Client: The target is an SRPBCC family protein from a Gammaproteobacteria bacterium.

Target sequence: MAKASVVNEFEVDPNLLWGKVKQFNNMHEHLPSMITSCELQGTGQGAKRICGTENGPILETLQLLDDANMTLEYSIDNEDAPMPVSNYLGTVSVKKLADQQAEFTWSAVFEPKGMPEAEVVAMLEGAFNALQASLVESV

Starting minibinder: MSSLKERVLKFASNSEEVDSIVDLIREKGGEYGDMFAKIFRYALEAAKKNKRRRISKNFLRFLERVKEILEER

Here is the predicted structure of the unmutated complex.
């Protein structure tokens, strides 16, 4: 089981950032280099997110939504997702450091598929860094 | 030694080096190469533009990991 994890600090209100993150939506706005559309079915824990890509959909489920700890977990559900991963579980969390300072963590555990583990980790690190930056800018 | 921020910005401002890395990612990445190349460029552009971010060891680690993959494999 491989792991990728990105931790960054941002000058942003942690509660507003978490408010954006927990919406579990609009991935095409935050990672347009990969995601062409985003549809959310339901809200909160158990919601399903359908992310379109030029190579097919990525179907995701919000497995855990923990507002008290500003943390969520999500899975990729479809075996044929156009991603070099299987058994993927992502974790996203925000930690309050100060009124205008947040620690933003995006991590995942997975099995590499069709690409060497090191390259999958690097690709995910790139995506997580970009997602974090975009979400912070939307606040 | 330069700050972590200065090191990242100096790397990111060298457009010929960035383009070369993007091309190598696309070439070496097989069926996922184009996706990875697009993600790399977007992540770098986002880091350059984000005023609220302290450039961290984690972002520098990401850049170093990409360079290692391309130079040694």
């Amino acid at each position: 089981m491989a792991k990728a994890s990105v931790v960054n600090e941002f000058e942003v209100d942690p509660n507003l950032l978490w408010g954006k993150v927990k919406q579990f939506n609009n991935m095409h706005e935050h990672l347009p280099s990969m995601i062409t559309s985003c549809e959310l079915q339901g809200t909160g824990q158990g919601a399903k997110r359908i992310c379109g890509t030029e190579n097919g959909p990525i179907l995701e489920t919000l497995q855990l939504l923990d507002d008290a700890n500003m943390t969520l977990e999500y899975s990729i559900d479809n075996e044929d997702a156009p991603m070099p991963v299987s058994n993927y579980l992502g974790t996203v969390s925000v930690k309050k450091l100060a009124d205008q300072q947040a620690e933003f963590t995006w991590s995942a555990v997975f099995e590499p598929k069709g690409m060497p583990e090191a390259e999958v980790v690097a690709m995910l690190e790139g995506a997580f860094n970009a997602l974090q930056a975009s979400l912070v800018e939307s606040v | 030694m330069s700050s972590l921020k200065e090191r990242v910005l100096k790397f990111a401002s060298n457009s010929e080096e960035v383009d070369s890395i993007v091309d190598l990612i696309r070439e070496k990445g097989g069926e996922y190469g184009d996706m990875f190349a697009k993600i790399f460029r977007y992540a770098l552009e986002a880091a350059k533009k984000n005023k609220r971010r302290r450039i961290s060891k984690n972002f520098l680690r990401f850049l170093e990991r990409v360079k290692e993959i391309l130079e040694e494999r």

Consultant: The structures and binding changes discussed here are all computed predictions, not measurements.

Client: The first trial is Y32R, in a binder loop. How does it fare?

Consultant: It is a far poorer predicted binder than the starting design, which remains the incumbent. Y32 rests against target M83, P84, G114 and M115 and hydrogen bonds to the M83 backbone. With arginine, the binder has no reliable placement. A flexible, charged chain probably cannot replace a flat ring on this largely nonpolar patch.

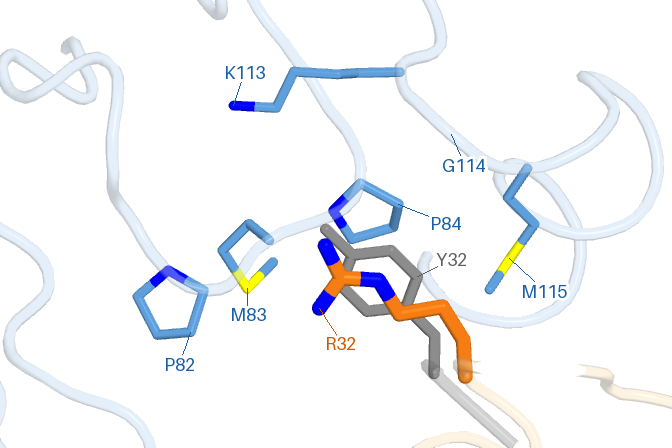
Y32R near target M83, P84, G114 and M115, with the old side chain gray, the new one orange and target residues blue. Here and below, any dashes link polar atoms that lie close in one sampled model; the text goes by what most predictions agree on, which may be fewer bonds.

Client: What about A46P, in the binder's third helix?

Consultant: That gives a poorer predicted binder, so alanine stays. A46 lies against target A130, whereas proline meets A133. Proline lacks the backbone NH that a helix uses for hydrogen bonding, so it may distort this stretch.

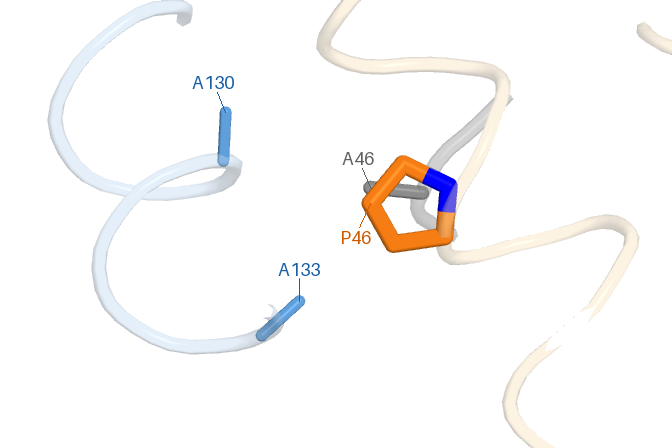
A46P with target A130 and A133.

Client: And L4E, in the first helix?

Consultant: This is a better predicted binder and becomes the incumbent. Neither residue makes a lasting contact with the target. Binder Y42 gains packing against target H30, but any link is indirect, and the contacts do not explain the improvement.

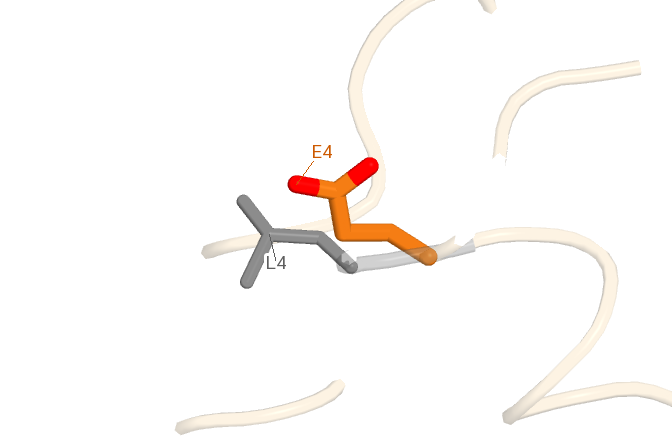
L4E, with no target residue close enough to draw.

Client: What does Y42L do in the third helix?

Consultant: Predicted binding is about unchanged, and the incumbent stands. Tyrosine touches target H30, L31, P32, S33 and A130 and hydrogen bonds to the H30 backbone. Leucine retains only L31 and P32. New contacts nearby, including binder M35 with target M83 and binder I39 with target M34, may compensate.

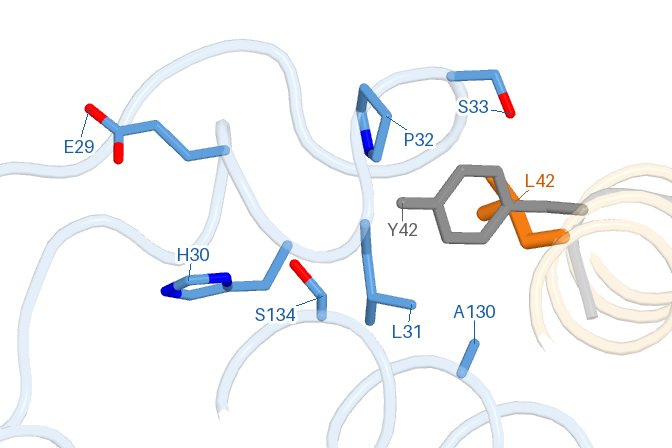
Y42L beside target H30, L31, P32, S33 and A130.

Client: How about I55V, in the fourth helix?

Consultant: The swap makes a better predicted binder and joins L4E in the incumbent. Both side chains lie against E9 on a target strand. Valine keeps the branched shape with one carbon fewer and might fit more easily, though the unchanged contact leaves the reason open.

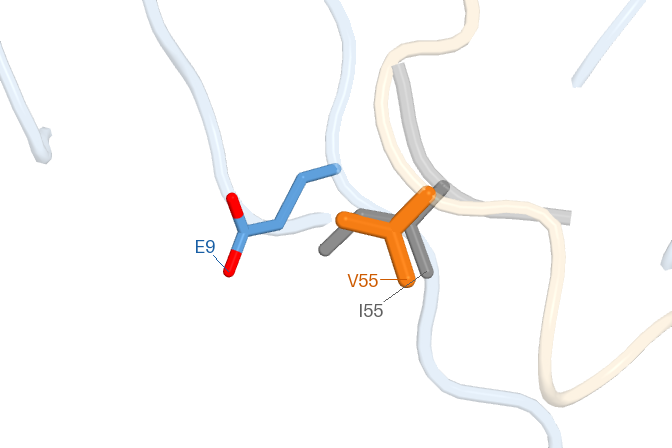
I55V next to target E9.

Client: What happens with F36L, in the third helix?

Consultant: The result is a much poorer predicted binder, and it is dropped. F36 spans target A122 and M123, while leucine reaches only M123. Binder N50 also loses its hydrogen bond to target E137. Leucine is still hydrophobic, which suggests that the ring's size and shape matter.

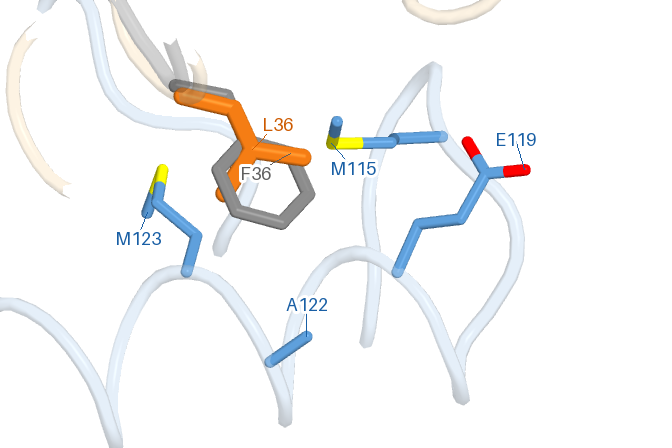
F36L facing target M115, E119, A122 and M123.

Client: Back at binder position 42, what about Y42E?

Consultant: It is neither a better nor a poorer predicted binder to any clear degree, so tyrosine stays. Glutamate gives up target H30 and A130, but still touches L31, P32 and S33, and hydrogen bonds to both the side chain and backbone of S33. Those polar contacts plausibly offset the missing ring.

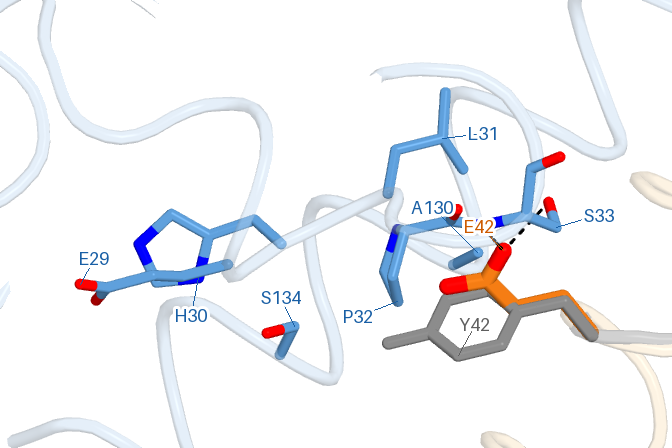
Y42E beside target H30, L31, P32, S33 and A130.

Client: And I69M, late in the fourth helix?

Consultant: Methionine yields a poorer predicted binder and is not kept. I69 sits against target A118 and E119, and M69 against E119 alone. The branched isoleucine may cover this spot better than a longer, more flexible chain.

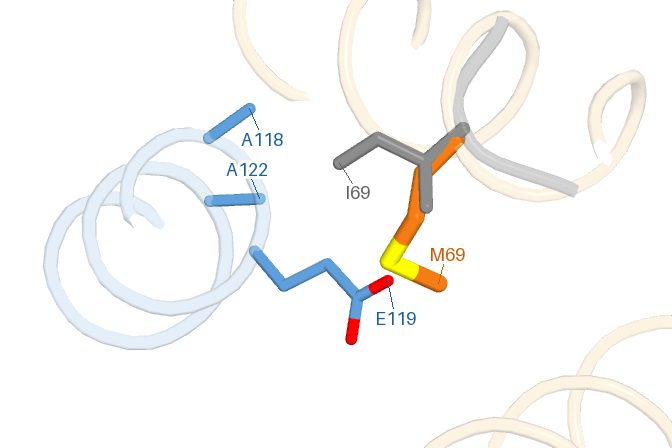
I69M near target A118, E119 and A122.

Client: How does F36V compare with the incumbent?

Consultant: It is a far poorer predicted binder, so phenylalanine remains. Valine touches target M115 and M123 but misses A122, as leucine did. Binder M35 also loses target M123, and binder I39 loses target G126, although other contacts form. Both smaller side chains seem to leave this hydrophobic site underfilled.

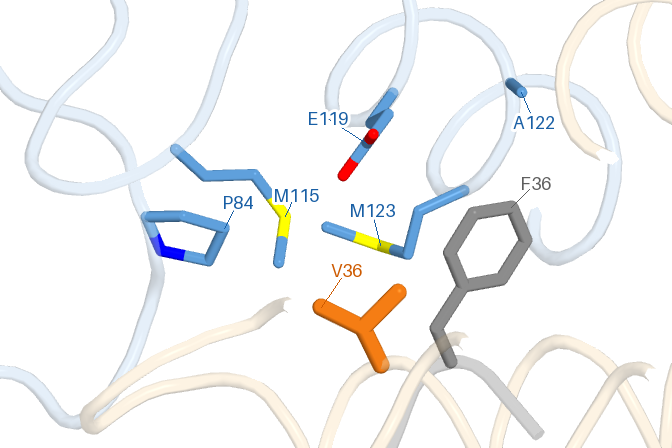
F36V with target M115, E119, A122 and M123.

Client: What about R53K, at the start of the fourth helix?

Consultant: This makes a much poorer predicted binder, and arginine is retained. R53 leans on target F10, whereas lysine finds no stable partner. Binder N50 loses target F10 and A133 too, while binder R54 gains a salt bridge to target E9. Charge is preserved, so arginine's reach or flat guanidinium group may be what counts.

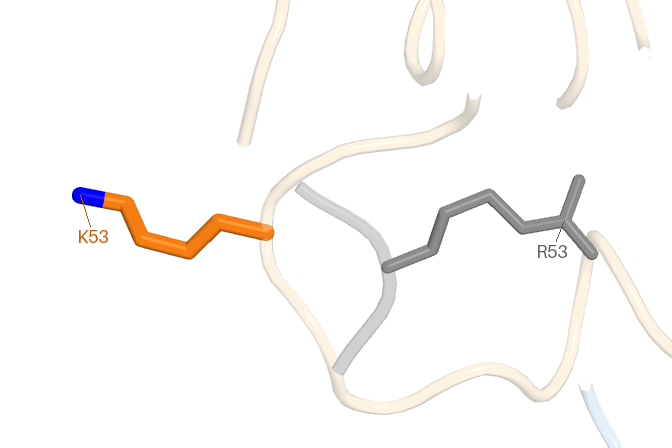
R53K, with the old binder overlaid on the new pose and no target residue near enough to draw.

Client: And Y32E in the binder loop?

Consultant: A far poorer predicted binder results, and the incumbent is unchanged. Tyrosine's fit against target M83, P84, G114 and M115, with its bond to the M83 backbone, gives way to an uncertain placement of the binder. Either charge has now had this effect, pointing to loss of the tyrosine as the likely cause.

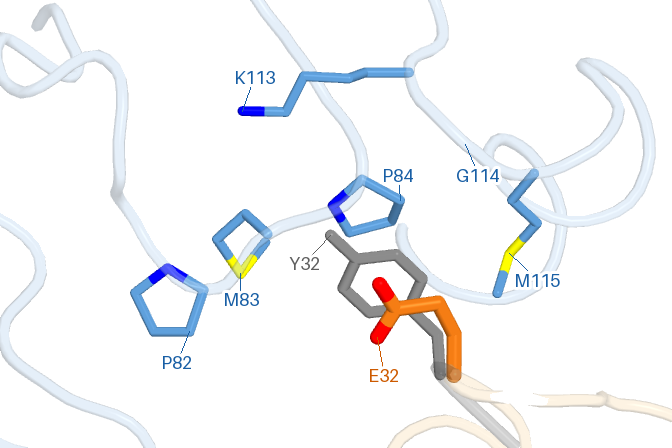
Y32E near target M83, P84, G114 and M115.

Client: What does A43V do in the third helix?

Consultant: It produces a much poorer predicted binder and is set aside. Both residues touch target G126, but with valine, binder N50 loses target F10, and binder R52 and R54 lose target E11. Glycine lets a neighboring helix approach closely, so added bulk may push the surfaces apart. Valine also favors helices less than alanine does.

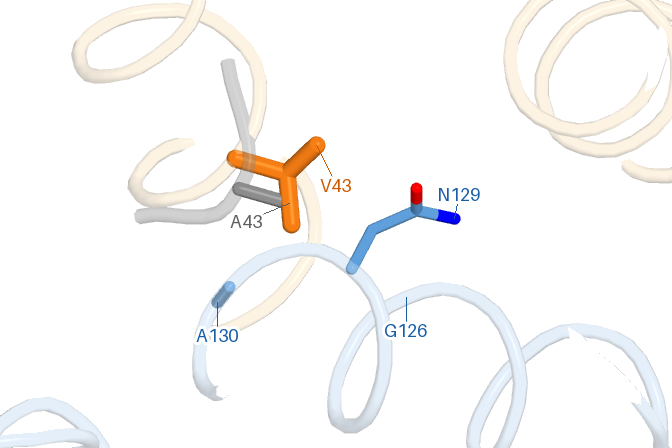
A43V opposite target G126, N129 and A130.

Client: How about K51A, in the loop after that helix?

Consultant: Alanine gives a poorer predicted binder, so lysine stays. K51 only grazes target E137, and A51 has no persistent contact. Binder R52 loses its backbone hydrogen bond to target E11 and its packing on V136, which binder R53 takes up. The cost may come from this rearrangement, or from removing positive charge near an acidic surface.

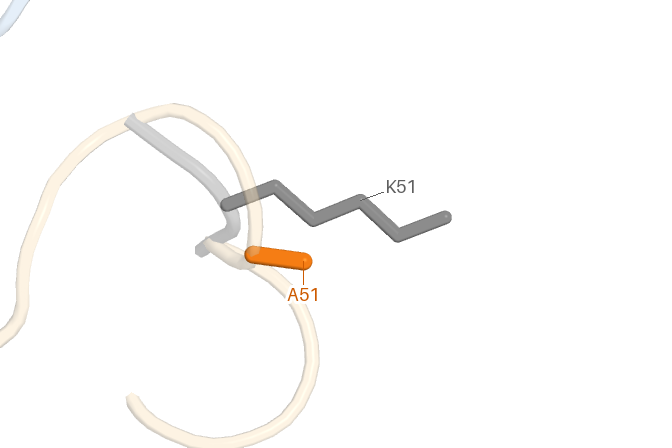
K51A, with no target residue within drawing range.

Client: And G29F, in the second helix?

Consultant: That is a better predicted binder, and it is carried forward with L4E and I55V. Glycine scarcely reaches target M115, while phenylalanine settles against M115 and E119. Binder M35 gains target M83 and binder K38 gains target S33, though some contacts elsewhere go. The ring probably extends the hydrophobic cluster around binder Y32 and F36.

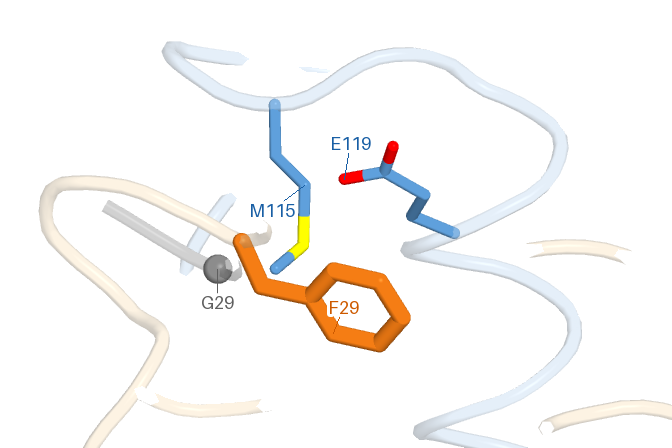
G29F with target M115 and E119.

Client: What does Y42E do on this incumbent?

Consultant: Here it is a poorer predicted binder and is not adopted. Glutamate again trades target H30 for hydrogen bonds to S33. This time binder Y32 also loses its bond to the target M83 backbone and its contact with G114, and binder M35 loses M83. The swap was neutral before G29F, so its effect appears to depend on the surrounding packing.

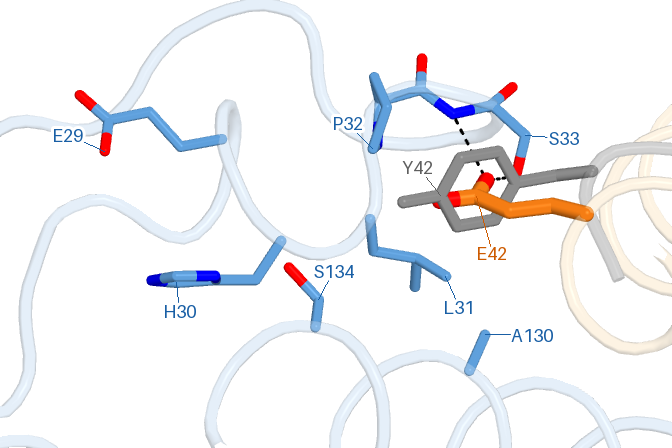
Y42E in the F29 design, beside target H30, L31, P32, S33 and A130.

Client: What about R54M, in the fourth helix?

Consultant: It comes out a far poorer predicted binder, leaving arginine in place. R54 touches target N8 and F10, and methionine only F10. Farther off, binder Y32 loses its hydrogen bond to target M83. Arginine's polar, charged tip probably suits this strand, with its N8 and E9, better than a nonpolar chain.

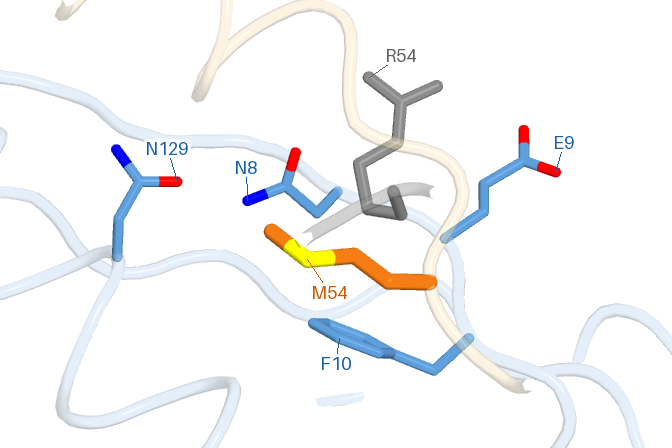
R54M near target N8, E9, F10 and N129.

Client: And K38L, in the third helix?

Consultant: Leucine makes this a much poorer predicted binder, so it is discarded. K38 touches target S33, bonds to it through its backbone, and forms a salt bridge with target E54. Leucine rests on S33 and M34 but cannot pair with the acid. Binder Y32 and Y42 also lose their hydrogen bonds to the target backbone. The added packing seems a poor exchange for these polar contacts.

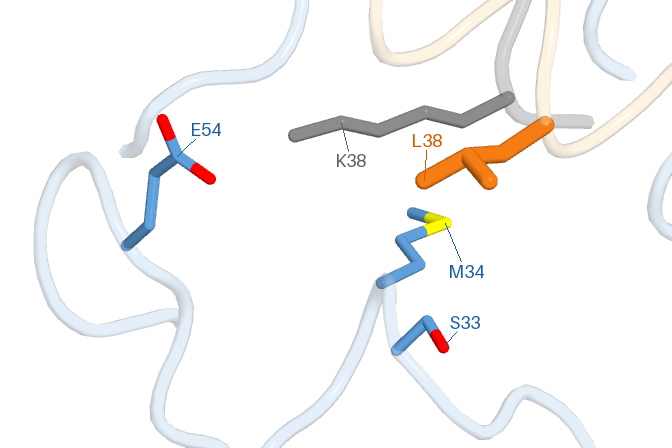
K38L with target S33, M34 and E54.

Client: How does N50P fare in the loop after the third helix?

Consultant: The variant is a far poorer predicted binder, and asparagine stays. N50 touches and hydrogen bonds to target E137. Proline holds no steady contact, and binder K49 and K51 meet E137 instead. It cannot donate a hydrogen bond and restricts the backbone, so it probably reshapes the loop.

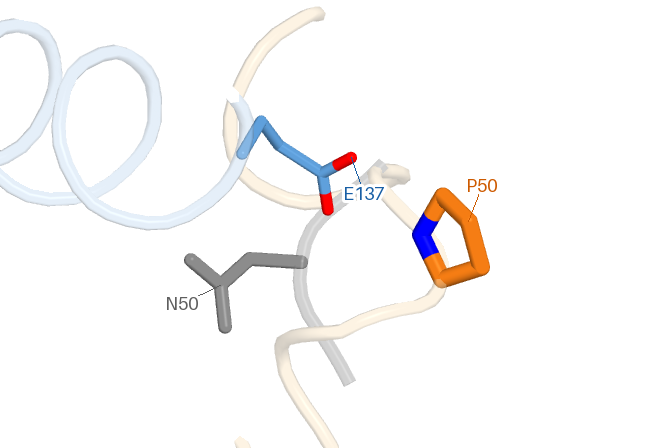
N50P near target E137, with the old binder overlaid on the new pose.

Client: What about R52S, in the same loop?

Consultant: Serine gives a better predicted binder and enters the incumbent. R52 touches target F10 and V136, bonds to the E11 backbone and forms a salt bridge with E137. S52 keeps F10 and bonds to the E9 backbone instead. Meanwhile binder F36, A43 and A46 gain target E119, G126 and A130, respectively. The smaller residue may let the third helix seat more closely, outweighing the lost salt bridge.

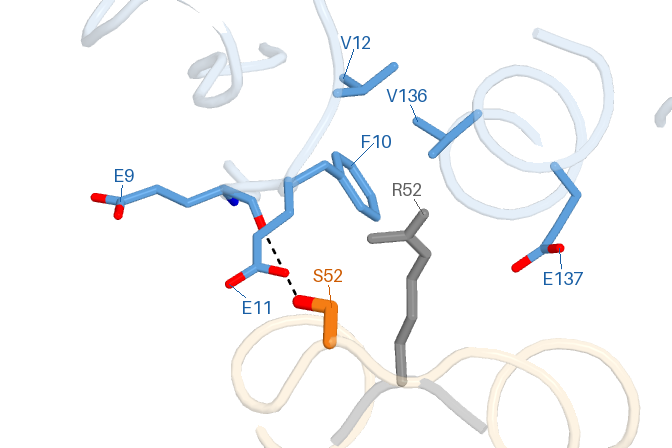
R52S among target E9, F10, E11, V136 and E137.

Client: Which design is best overall?

Consultant: The one combining L4E, G29F, R52S and I55V. It is a far better predicted binder than the start, with a confidently modelled interface.

Final sequence: MSSEKERVLKFASNSEEVDSIVDLIREKFGEYGDMFAKIFRYALEAAKKNKSRRVSKNFLRFLERVKEILEER

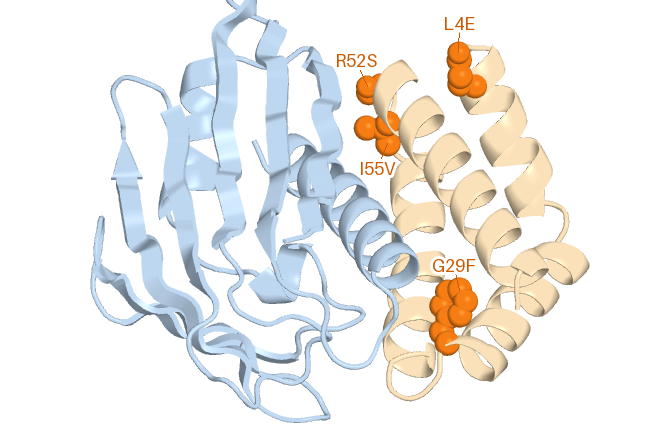
The final complex, with the target pale blue, the binder pale orange and side chains that differ from the start as orange spheres.

Client: So what does this target want from a binder?

Consultant: The predictions favor an aromatic cluster: binder Y32 on target M83, P84, G114 and M115, F36 on A122 and M123, and F29 on M115 and E119. They favor small alanines at binder 43 and 46, facing target G126 and A130, and branched I69 against target A118 and E119.

Around that core, they favor binder K38 paired with target E54, N50 bonding to target E137, and K51, R53 and R54 retained. Smaller side chains are preferred at binder 52 and 55, serine and valine beside the target strand. Glutamate at binder 4 is favored for no evident reason. Binder 42 is more tolerant, although tyrosine is preferred to glutamate once F29 is present.

The predictions argue against charge at binder 32, smaller aliphatic residues at 36, extra bulk at 43, proline at 46 or 50, and nonpolar replacements for K38 or R54.